Design review: a 63-residue minibinder against a CBM21 domain-containing protein

The site on this target poses a mixed chemical problem. Exposed tryptophans and leucines call for greasy, well-fitted contacts, yet they sit among acidic, basic and amide side chains and loop backbone that want polar partners. A binder has to satisfy both without setting one against the other. The target is a CBM21 domain-containing protein from Bdelloidea; CBM21 domains are a family of carbohydrate-binding modules. The structures and the direction of every change in binding were computed, and no measurement has confirmed them.

Target sequence: MTPPDQSANSLIQECIRNKLEQLCVVKTQLNLLSISPCRFDLSNFFKRSSSSASFNASKKLTNQYYLVSKYFTYKTNMIPLIYEQQVMLECLYTKDSIAYGTVRVHNRAYEKRVFARISENDWKTFEDIYGLHSMNYPNDNTDAFTFGLHLKTYDDNTKVPKQINFAICLQINNQELWDNNLGWNYILDILER
Starting binder: QEPGGYDKEKFLRLIKYYTLEDLETLLSQSEYPLAAGDRPPKTAEAIKEQIILIKEEIEKKKQ

A model of the two together, with the target as the first chain:
């Protein structure tokens, strides 16, 4: 399956990927300091790795699986879509076991909270990953928030899920507003090397 | 609980802002997984309805 007009879309995605990777890594790590350390080990993220001896064993386990986003595409008329639903996943980029996302929101109030709600088990349980404010766009009256999703490590007794599903939530003016990808949620495939 | 579900009225409001190119991409992404059986059976009916609505919007934009 080949998406139509992929060359222009691919170049836009690659440009966004480079910027997102730098901003998302730093800002997501600060956001994750308020979340349980068992799922998002920021010490490994900041330091790139621990010692060389334990690094080989850890690296093999953490590099066994990677994330792919097969279906996400950048939308051309982004701003009207954001105004219609107030919150929208603007960009999604994966590298190795990490997914980076940029969320765009209609700037209707100063206090805004943005998170991705994710599930690995068809919504039997879920987890919220909060985004950090990354940009204000005064000409469009929108803001951007960036989040990072790290694939967790799975022990030998845990069946590795095939997919992660997620939707985006904006909390503003005592309301919760959702982008759930036209009812399908966003999907990240978990693949084995 | 799944955080969202299919809301036809919202779907229609959103796809009105899609360009023809983005609608054709959405159609391909809806038809291919359905044909391959990659979607759960209980969501297949919602996909079939969405495919119809996408095709109608494509024809509307070609006018």
């Amino acid at each position: 399956m080949t998406p139509p007009d992929q060359s222009a879309n691919s170049l836009i995605q690659e440009c966004i990927r480079n910027k997102l990777e730098q901003l998302c890594v730093v800002k997501t790590q600060l956001n994750l300091l308020s979340i349980s350390p068992c799922r998002f080990d920021l010490s490994n993220f900041f330091k790139r790795s621990s010692s060389s001896a334990s690094f080989n064993a850890s690296k093999k386990l953490t590099n066994q699986y990677y994330l792919v986003s097969k279906y996400f595409t950048y939308k051309t008329n982004m701003i009207p879509l954001i105004y219609e639903q107030q919150v929208m996943l603007e960009c999604l980029y994966t590298k190795d076991s990490i997914a980076y996302g940029t969320v765009r929101v209609h700037n209707r109030a100063y206090e805004k909270r943005v998170f991705a709600r994710i599930s690995e088990n068809d919504w039997k349980t879920f987890e919220d990953i909060y985004g950090l404010h990354s940009m204000n766009y005064p000409n469009d009256n929108t803001d951007a928030f960036t989040f990072g999703l790290h694939l967790k490590t799975y022990d030998d007794n845990t069946k590795v899920p095939k997919q992660i599903n997620f939707a985006i939530c904006l909390q503003i003016n005592n309301q919760e507003l959702w982008d759930n990808n036209l009812g399908w949620n966003y999907i990240l495939d978990i693949l084995e090397r | 609980q799944e955080p969202g579900g299919y809301d036809k009225e919202k779907f229609l409001r959103l796809i009105k802002y899609y360009t023809l190119e983005d609608l054709e991409t959405l159609l391909s992404q809806s038809e291919y997984p359905l044909a391959a059986g990659d979607r759960p059976p209980k969501t297949a009916e919602a996909i079939k309805e969405q495919i119809i609505l996408i095709k109608e919007e494509i024809e509307k934009k070609k006018q």

In the starting model, the binder's N-terminal loop and helix 1 lay along the target's Trp123, Trp178, Leu81, Glu84 and Leu182. Helix 2 faced the target's Tyr71 to Thr76 loop, and helix 3 reached Trp184. Each round below was tried on the running best, which at first was this starting design.

1. The binder bearing F11L, D22S and S28V was predicted to underperform the running best. On helix 1, residue 11 packed on the target's Leu182 as either Phe or Leu. On helix 2, Asp22 had hydrogen-bonded to the side chain and backbone of the target's Thr76 and packed on Lys75; Ser22 kept only a hydrogen bond, to Thr73. Residue 28 stayed at the margin. The smaller, uncharged serine probably served this polar loop less well, but the whole pose shifted too, so the loss cannot be pinned on one replacement. The starting design stayed the running best.

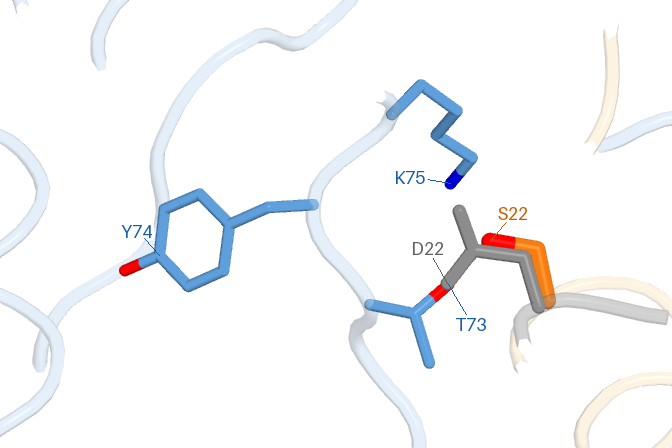
D22S on the binder, old side chain gray and new one orange, with the old binder laid onto the new pose and target residues Thr73, Tyr74 and Lys75 in blue. In every panel, a dashed line is a polar contact in that particular model; the text follows the consensus of the predictions, so the two can differ.

2. R13F, Y17F and Q50M vs. the running best: predicted weaker. Arg13 on helix 1 had formed a salt bridge with the target's Glu84; Phe13 still packed there but carried no charge to pair with the acid. Phe17 kept the packing of Tyr17 on the target's Pro80, Leu81 and Glu84, but the backbone hydrogen bond to Asn77 was gone. On helix 3, Met50 packed on the target's Trp184 without the hydrogen bonds Gln50 had made to Trp184 and to the backbone of Leu182. The common thread was lost polar pairing, a likely but shared cause. Nothing was carried forward.

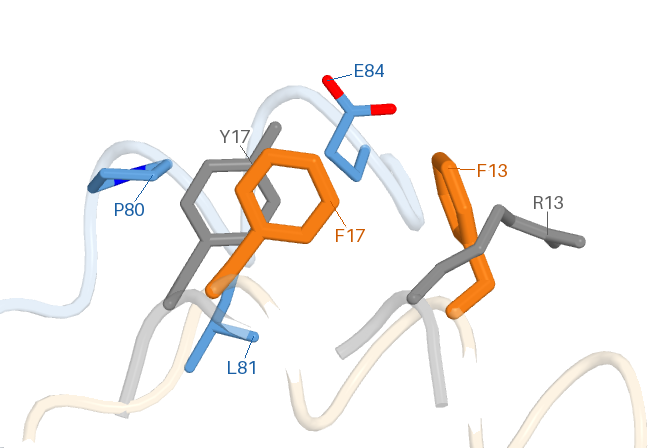
Y17F and R13F on the binder, beside target residues Pro80, Leu81 and Glu84.

3. The binder was changed by P3G, Y18P and R39K. What followed for predicted binding was a severe impairment. Pro3, in the N-terminal loop, had packed on the target's Arg117, Trp123, Ala167 and Trp178, and Tyr18, after helix 1, on Lys75 and Leu81. Arg39 had sat at the edge near Ile187. With all three replaced, the model no longer settled on a trustworthy placement, so there are no new contacts to read. Glycine has no side chain to cover the tryptophans, which may have contributed, but the three effects cannot be separated. The starting design remained in place.

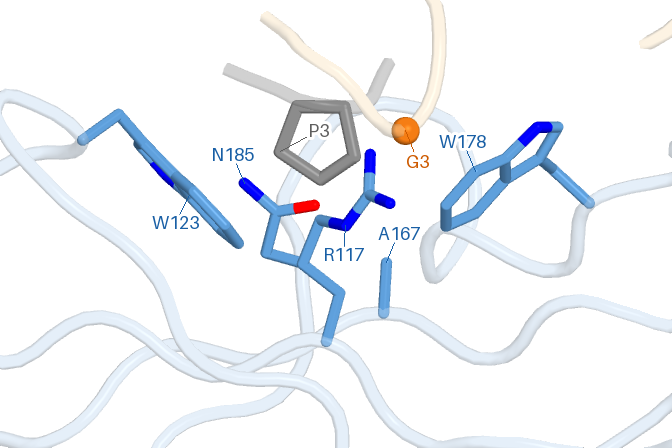
P3G on the binder, beside target residues Arg117, Trp123, Ala167, Trp178 and Asn185.

4. There was reason to expect that L14I and D22L together would make binding to the target much weaker. Leu14, in the middle of helix 1, had packed on the target's Leu81, Glu84, Gln85 and Leu182, while Asp22 had held Thr76 by hydrogen bonds. Again the variant gave no dependable pose. Leucine at position 22 cannot make the side-chain hydrogen bonds that aspartate made, a plausible part of the loss; how much the subtle change from Leu14 to Ile14 added is unknown. Neither replacement was kept.

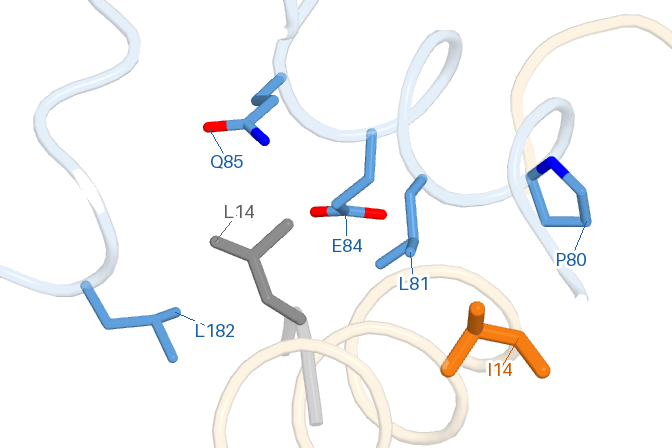
L14I on the binder, the variant laid onto the earlier design's pose, with target residues Pro80, Leu81, Glu84, Gln85 and Leu182.

5. In silico, the affinity of the D38E, K42I variant improved over the running best. Both positions lie in the loop before helix 3, and neither Asp38 nor Lys42 had held a steady contact with the target. Glu38 still had none in this model, but Ile42 packed on the target's Gly183 and Trp184. Trading a charged side chain for a greasy one beside a tryptophan is a reasonable explanation, though the pair was tested together. Elsewhere, the binder's Lys10 gained packing on the target's Gln85, and Pro33 on Trp184. Both replacements were carried forward in the new running best.

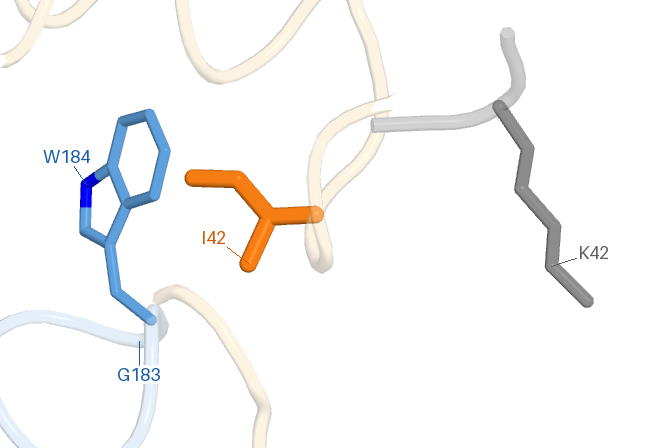
K42I on the binder, the old binder laid onto the new pose, with target residues Gly183 and Trp184.

6. Grafting E2G, Y17H and R39K onto the running best was predicted to improve its grip on the target. Glu2 had packed on the target's Trp178 and hydrogen-bonded to Asn180; Gly2 only grazed Trp123 and Asn185. His17 kept everything Tyr17 had done: packing on the target's Pro80, Leu81 and Glu84, and a backbone hydrogen bond to Asn77. Lys39 came near Asp122 without a firm contact. On balance the listed contacts shrank, so they do not explain the gain, and no single replacement can claim it. All three joined D38E and K42I in the running best.

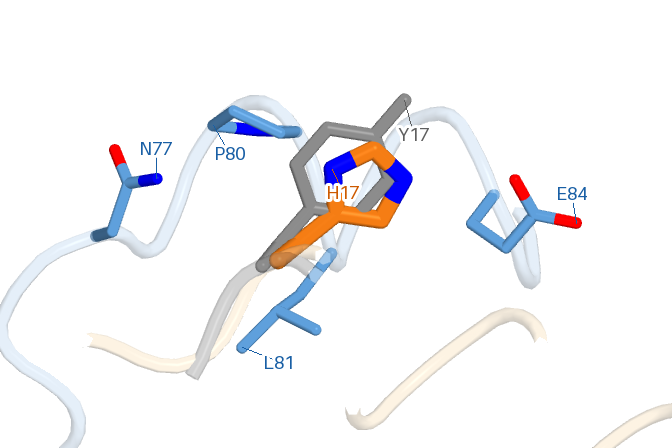
Y17H on the binder, beside target residues Asn77, Pro80, Leu81 and Glu84.

7. The binder bearing R13I, L26R and Y32R was predicted to underperform the running best by a wide margin. Ile13 still packed on the target's Glu84 but lost the salt bridge. On helix 2, Arg26 kept the packing of Leu26 on the target's Leu182 and added hydrogen bonds to Asn181, yet it also placed its positive charge close to Lys75. Residue 32 had little contact either way. The lost charge pair and the new repulsion both plausibly hurt. The salt bridge between the binder's Glu38 and the target's Lys70, present in the running best, also disappeared. None of these changes was retained.

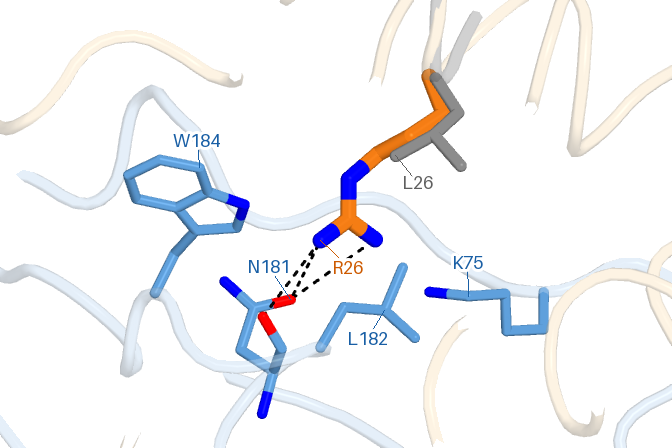
L26R on the binder, beside target residues Lys75, Asn181, Leu182 and Trp184.

8. P3I, L26F and Q29F vs. the running best: predicted weaker. Ile3 kept Pro3's packing on the target's Trp123, Ala167 and Trp178 and its backbone hydrogen bond to Asn180, and added packing on Arg117. Phe26 held the target's Leu182 and reached Trp184 as well. Phe29, like Gln29, packed on Tyr71. By contacts alone this variant looked no poorer, so the loss is unexplained. The running best was unchanged.

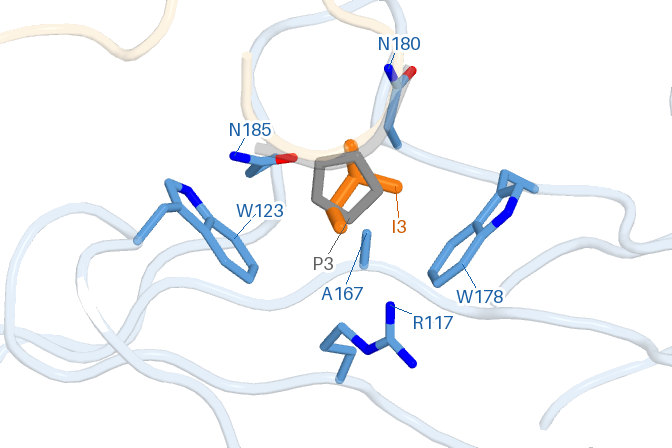
P3I on the binder, the old binder laid onto the new pose, with target residues Arg117, Trp123, Ala167, Trp178, Asn180 and Asn185.

9. The binder was changed by G2F, G5N and T19N. What followed for predicted binding was a large impairment. Phe2 packed on the target's Trp123, where Gly2 had only brushed it. Gly5 had made a backbone hydrogen bond to Asn180; Asn5 merely came near that residue. Asn19, just after helix 1, kept Thr19's hydrogen bond to Thr76. The lost bond at position 5 may reflect the bulk added to a tight loop, but Glu38's salt bridge to Lys70 vanished as well. All three were dropped.

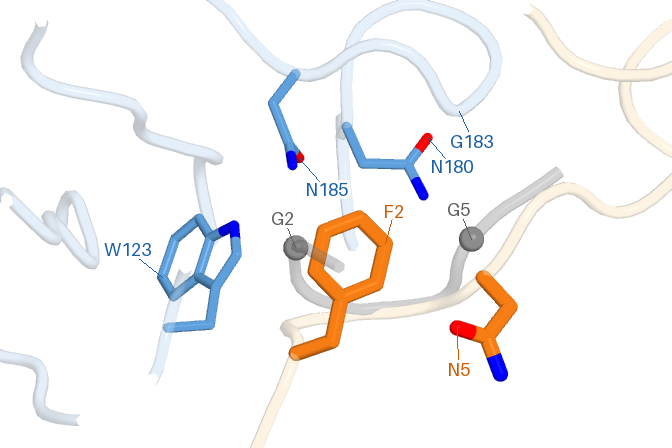
G2F and G5N on the binder, beside target residues Trp123, Asn180, Gly183 and Asn185.

10. There was reason to expect that Q29M, S30A and T43S would make binding to the target neither stronger nor weaker. On helix 2, Met29 kept Gln29's packing on the target's Tyr71 and extended it to Thr73 and Trp184, while residue 30 packed on Trp184 as Ser or Ala. Residue 43 had no steady contact in either form. Against those gains, His17 lost its backbone hydrogen bond to Asn77, and the binder's Pro33 and Ile47 came off Trp184. Gains and losses may simply have offset each other. The replacements were not adopted.

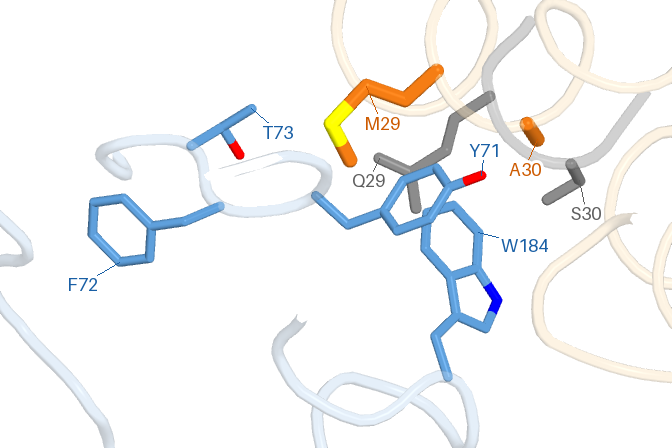
Q29M and S30A on the binder, beside target residues Tyr71, Phe72, Thr73 and Trp184.

11. In silico, the affinity of the Q29I, E38G variant declined relative to the running best. Ile29 packed on the target's Tyr71 much as Gln29 had. The clearer change was in the loop, where Glu38 had formed a salt bridge with Lys70 and Gly38, having no side chain, made no steady contact. Losing that charge pair is the likelier cause, though the round did not isolate it. Glu38 and Gln29 stayed.

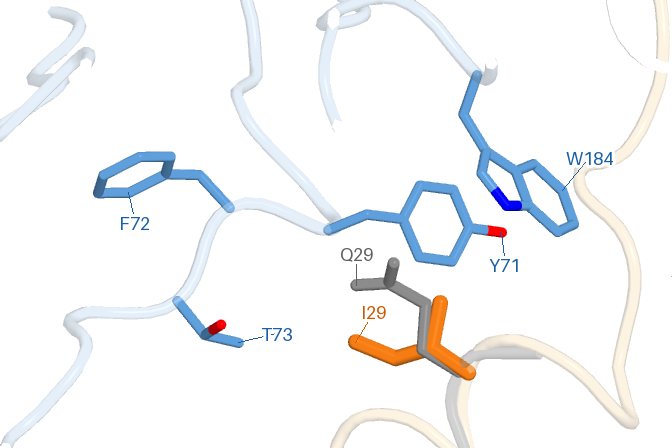
Q29I on the binder, beside target residues Tyr71, Phe72, Thr73 and Trp184.

12. Grafting G5P, F11L and E38A onto the running best was predicted to loosen its grip on the target. Pro5 preserved the backbone hydrogen bond to Asn180, and Leu11 preserved the packing on Leu182. Ala38, however, had no charge to offer the target's Lys70 and only approached Gln163. The missing salt bridge is again the plainest suspect, alongside the loss of Thr19's hydrogen bond to Thr76. The running best stood.

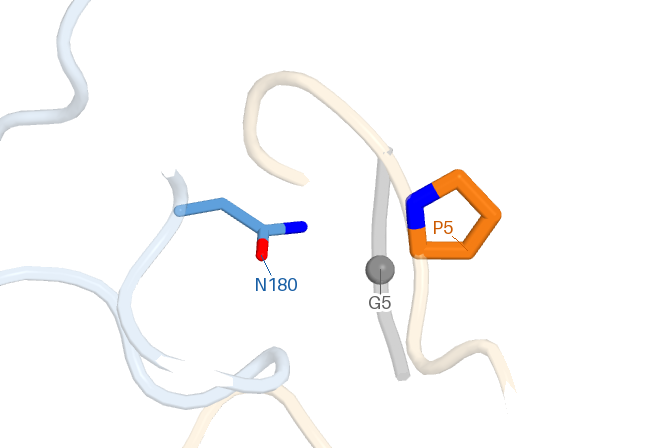
G5P on the binder, beside target residue Asn180.

13. The binder bearing Y6F, F11M and L14A was predicted to underperform the running best by a large margin. Phe6 sat as loosely by the target's Leu182 and Gly183 as Tyr6 had, and Met11 still packed on Leu182. Ala14 stayed near Leu81, Glu84, Gln85 and Leu182 but no longer packed firmly on any of them. Alanine is probably too small to fill the space leucine had occupied, although the replacements came together. Leu14 was kept, as were Tyr6 and Phe11.

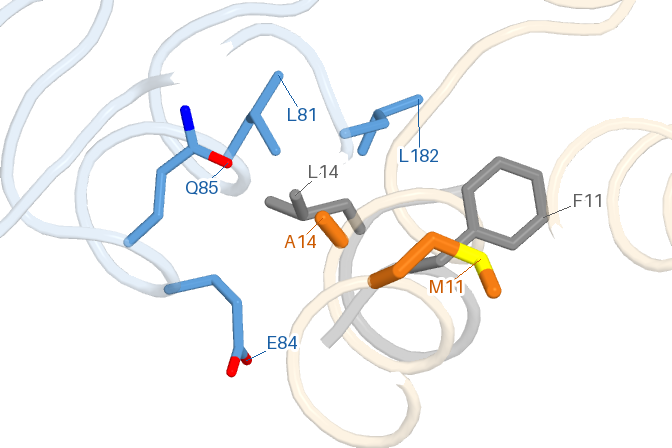
L14A and F11M on the binder, beside target residues Leu81, Glu84, Gln85 and Leu182.

14. L14R and E38R vs. the running best: predicted weaker. Arg14 packed on the target's Gln85 and Leu182 and hydrogen-bonded to the backbone of Trp178, but gave up Leu81 and Glu84; Lys10 lost its own hydrogen bond to that Trp178 backbone. Arg38 packed on Trp184 and Ile187, yet it shares the positive charge of Lys70 and could not replace Glu38's salt bridge. New contacts did not make up for those lost. Neither arginine was carried forward.

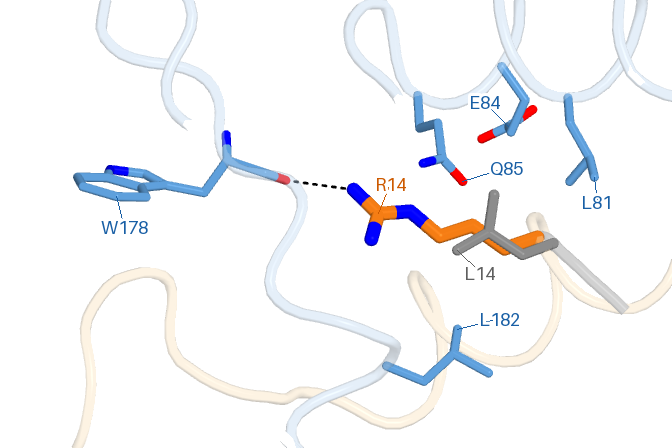
L14R on the binder, beside target residues Leu81, Glu84, Gln85, Trp178 and Leu182.

15. The binder was changed by K10L, F11L and P41M. What followed for predicted binding was impairment. Leu10 still packed on the target's Gln85 but could not make Lys10's side-chain hydrogen bond to the backbone of Trp178. Leu11 again held Leu182. In the loop before helix 3, Pro41 had packed on Trp184, whereas Met41 moved to Trp123 and Asn185. The lost polar contact at position 10 is one likely contributor among several. The running best was retained.

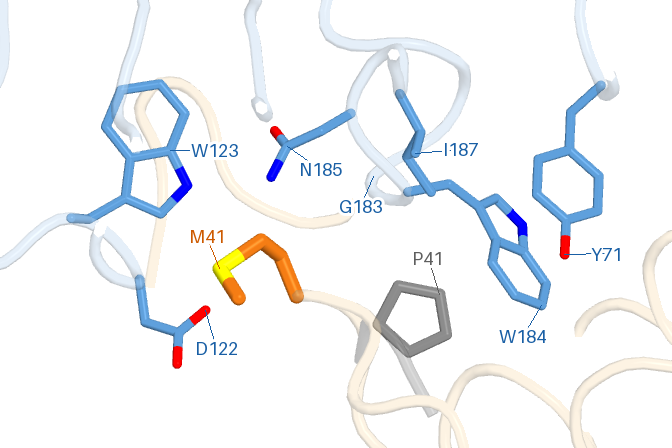
P41M on the binder, beside target residues Tyr71, Asp122, Trp123, Gly183, Trp184, Asn185 and Ile187.

16. There was reason to expect that Q1V, R13V and Q50Y would make binding to the target much weaker. Residue 1 only skirted Trp123 in either form. Val13 packed on the target's Glu84 without Arg13's salt bridge. Tyr50 stayed near Leu182 and Trp184 but lost both of Gln50's hydrogen bonds. Two polar anchors went at once, which fits the size of the drop without dividing the blame. The replacements were rejected.

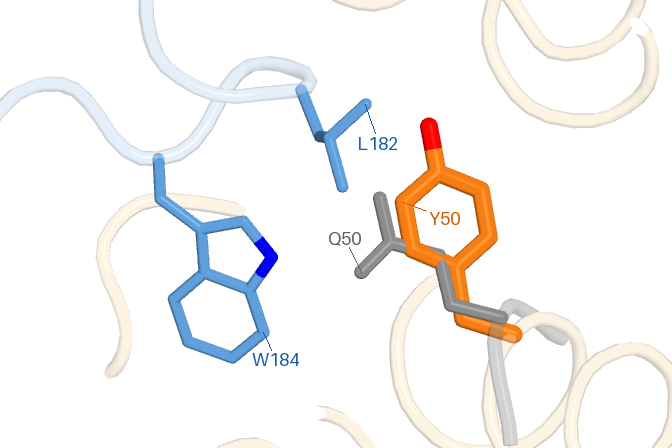
Q50Y on the binder, beside target residues Leu182 and Trp184.

The overall best was therefore the design reached in round 6, predicted to bind better than the start and differing from it by E2G, Y17H, D38E, R39K and K42I.

Final binder: QGPGGYDKEKFLRLIKHYTLEDLETLLSQSEYPLAAGEKPPITAEAIKEQIILIKEEIEKKKQ

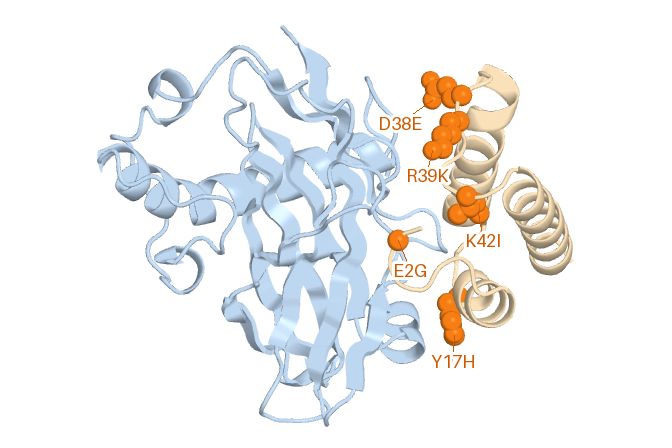
The whole final complex, target pale blue and binder pale orange, with the side chains that differ from the start shown as orange spheres.

What this target wants, as far as the predictions favor anything, is a greasy core held in place by specific polar pairs. On helix 1, they favor leucine at position 14, against the target's Leu81 and Leu182: isoleucine, alanine and arginine all came out worse, each in company. They favor arginine at 13, opposite Glu84, since three hydrophobic replacements kept the packing, lost the salt bridge and fared worse. Phenylalanine at 11 is a safe choice, though leucine and methionine made the same contact and their cost was never isolated.

Around the rim, the predictions favor side chains that can pair: aspartate at 22 for Thr76, glutamine at 50 for Trp184 and the Leu182 backbone, and glutamate at 38 for Lys70. Isoleucine at 42, against Trp184, arrived in an improving round. Proline at 3 and glycine at 5 are best left alone, even though some substitutes kept their contacts. Position 29 looks more tolerant, as methionine there came through a neutral round.

The things to avoid are uncharged side chains where Glu84 or Lys70 needs a partner, extra positive charge near Lys70 or Lys75, and shrinking Leu14. More contacts alone are a poor guide: some variants gained them and were still predicted to bind less well.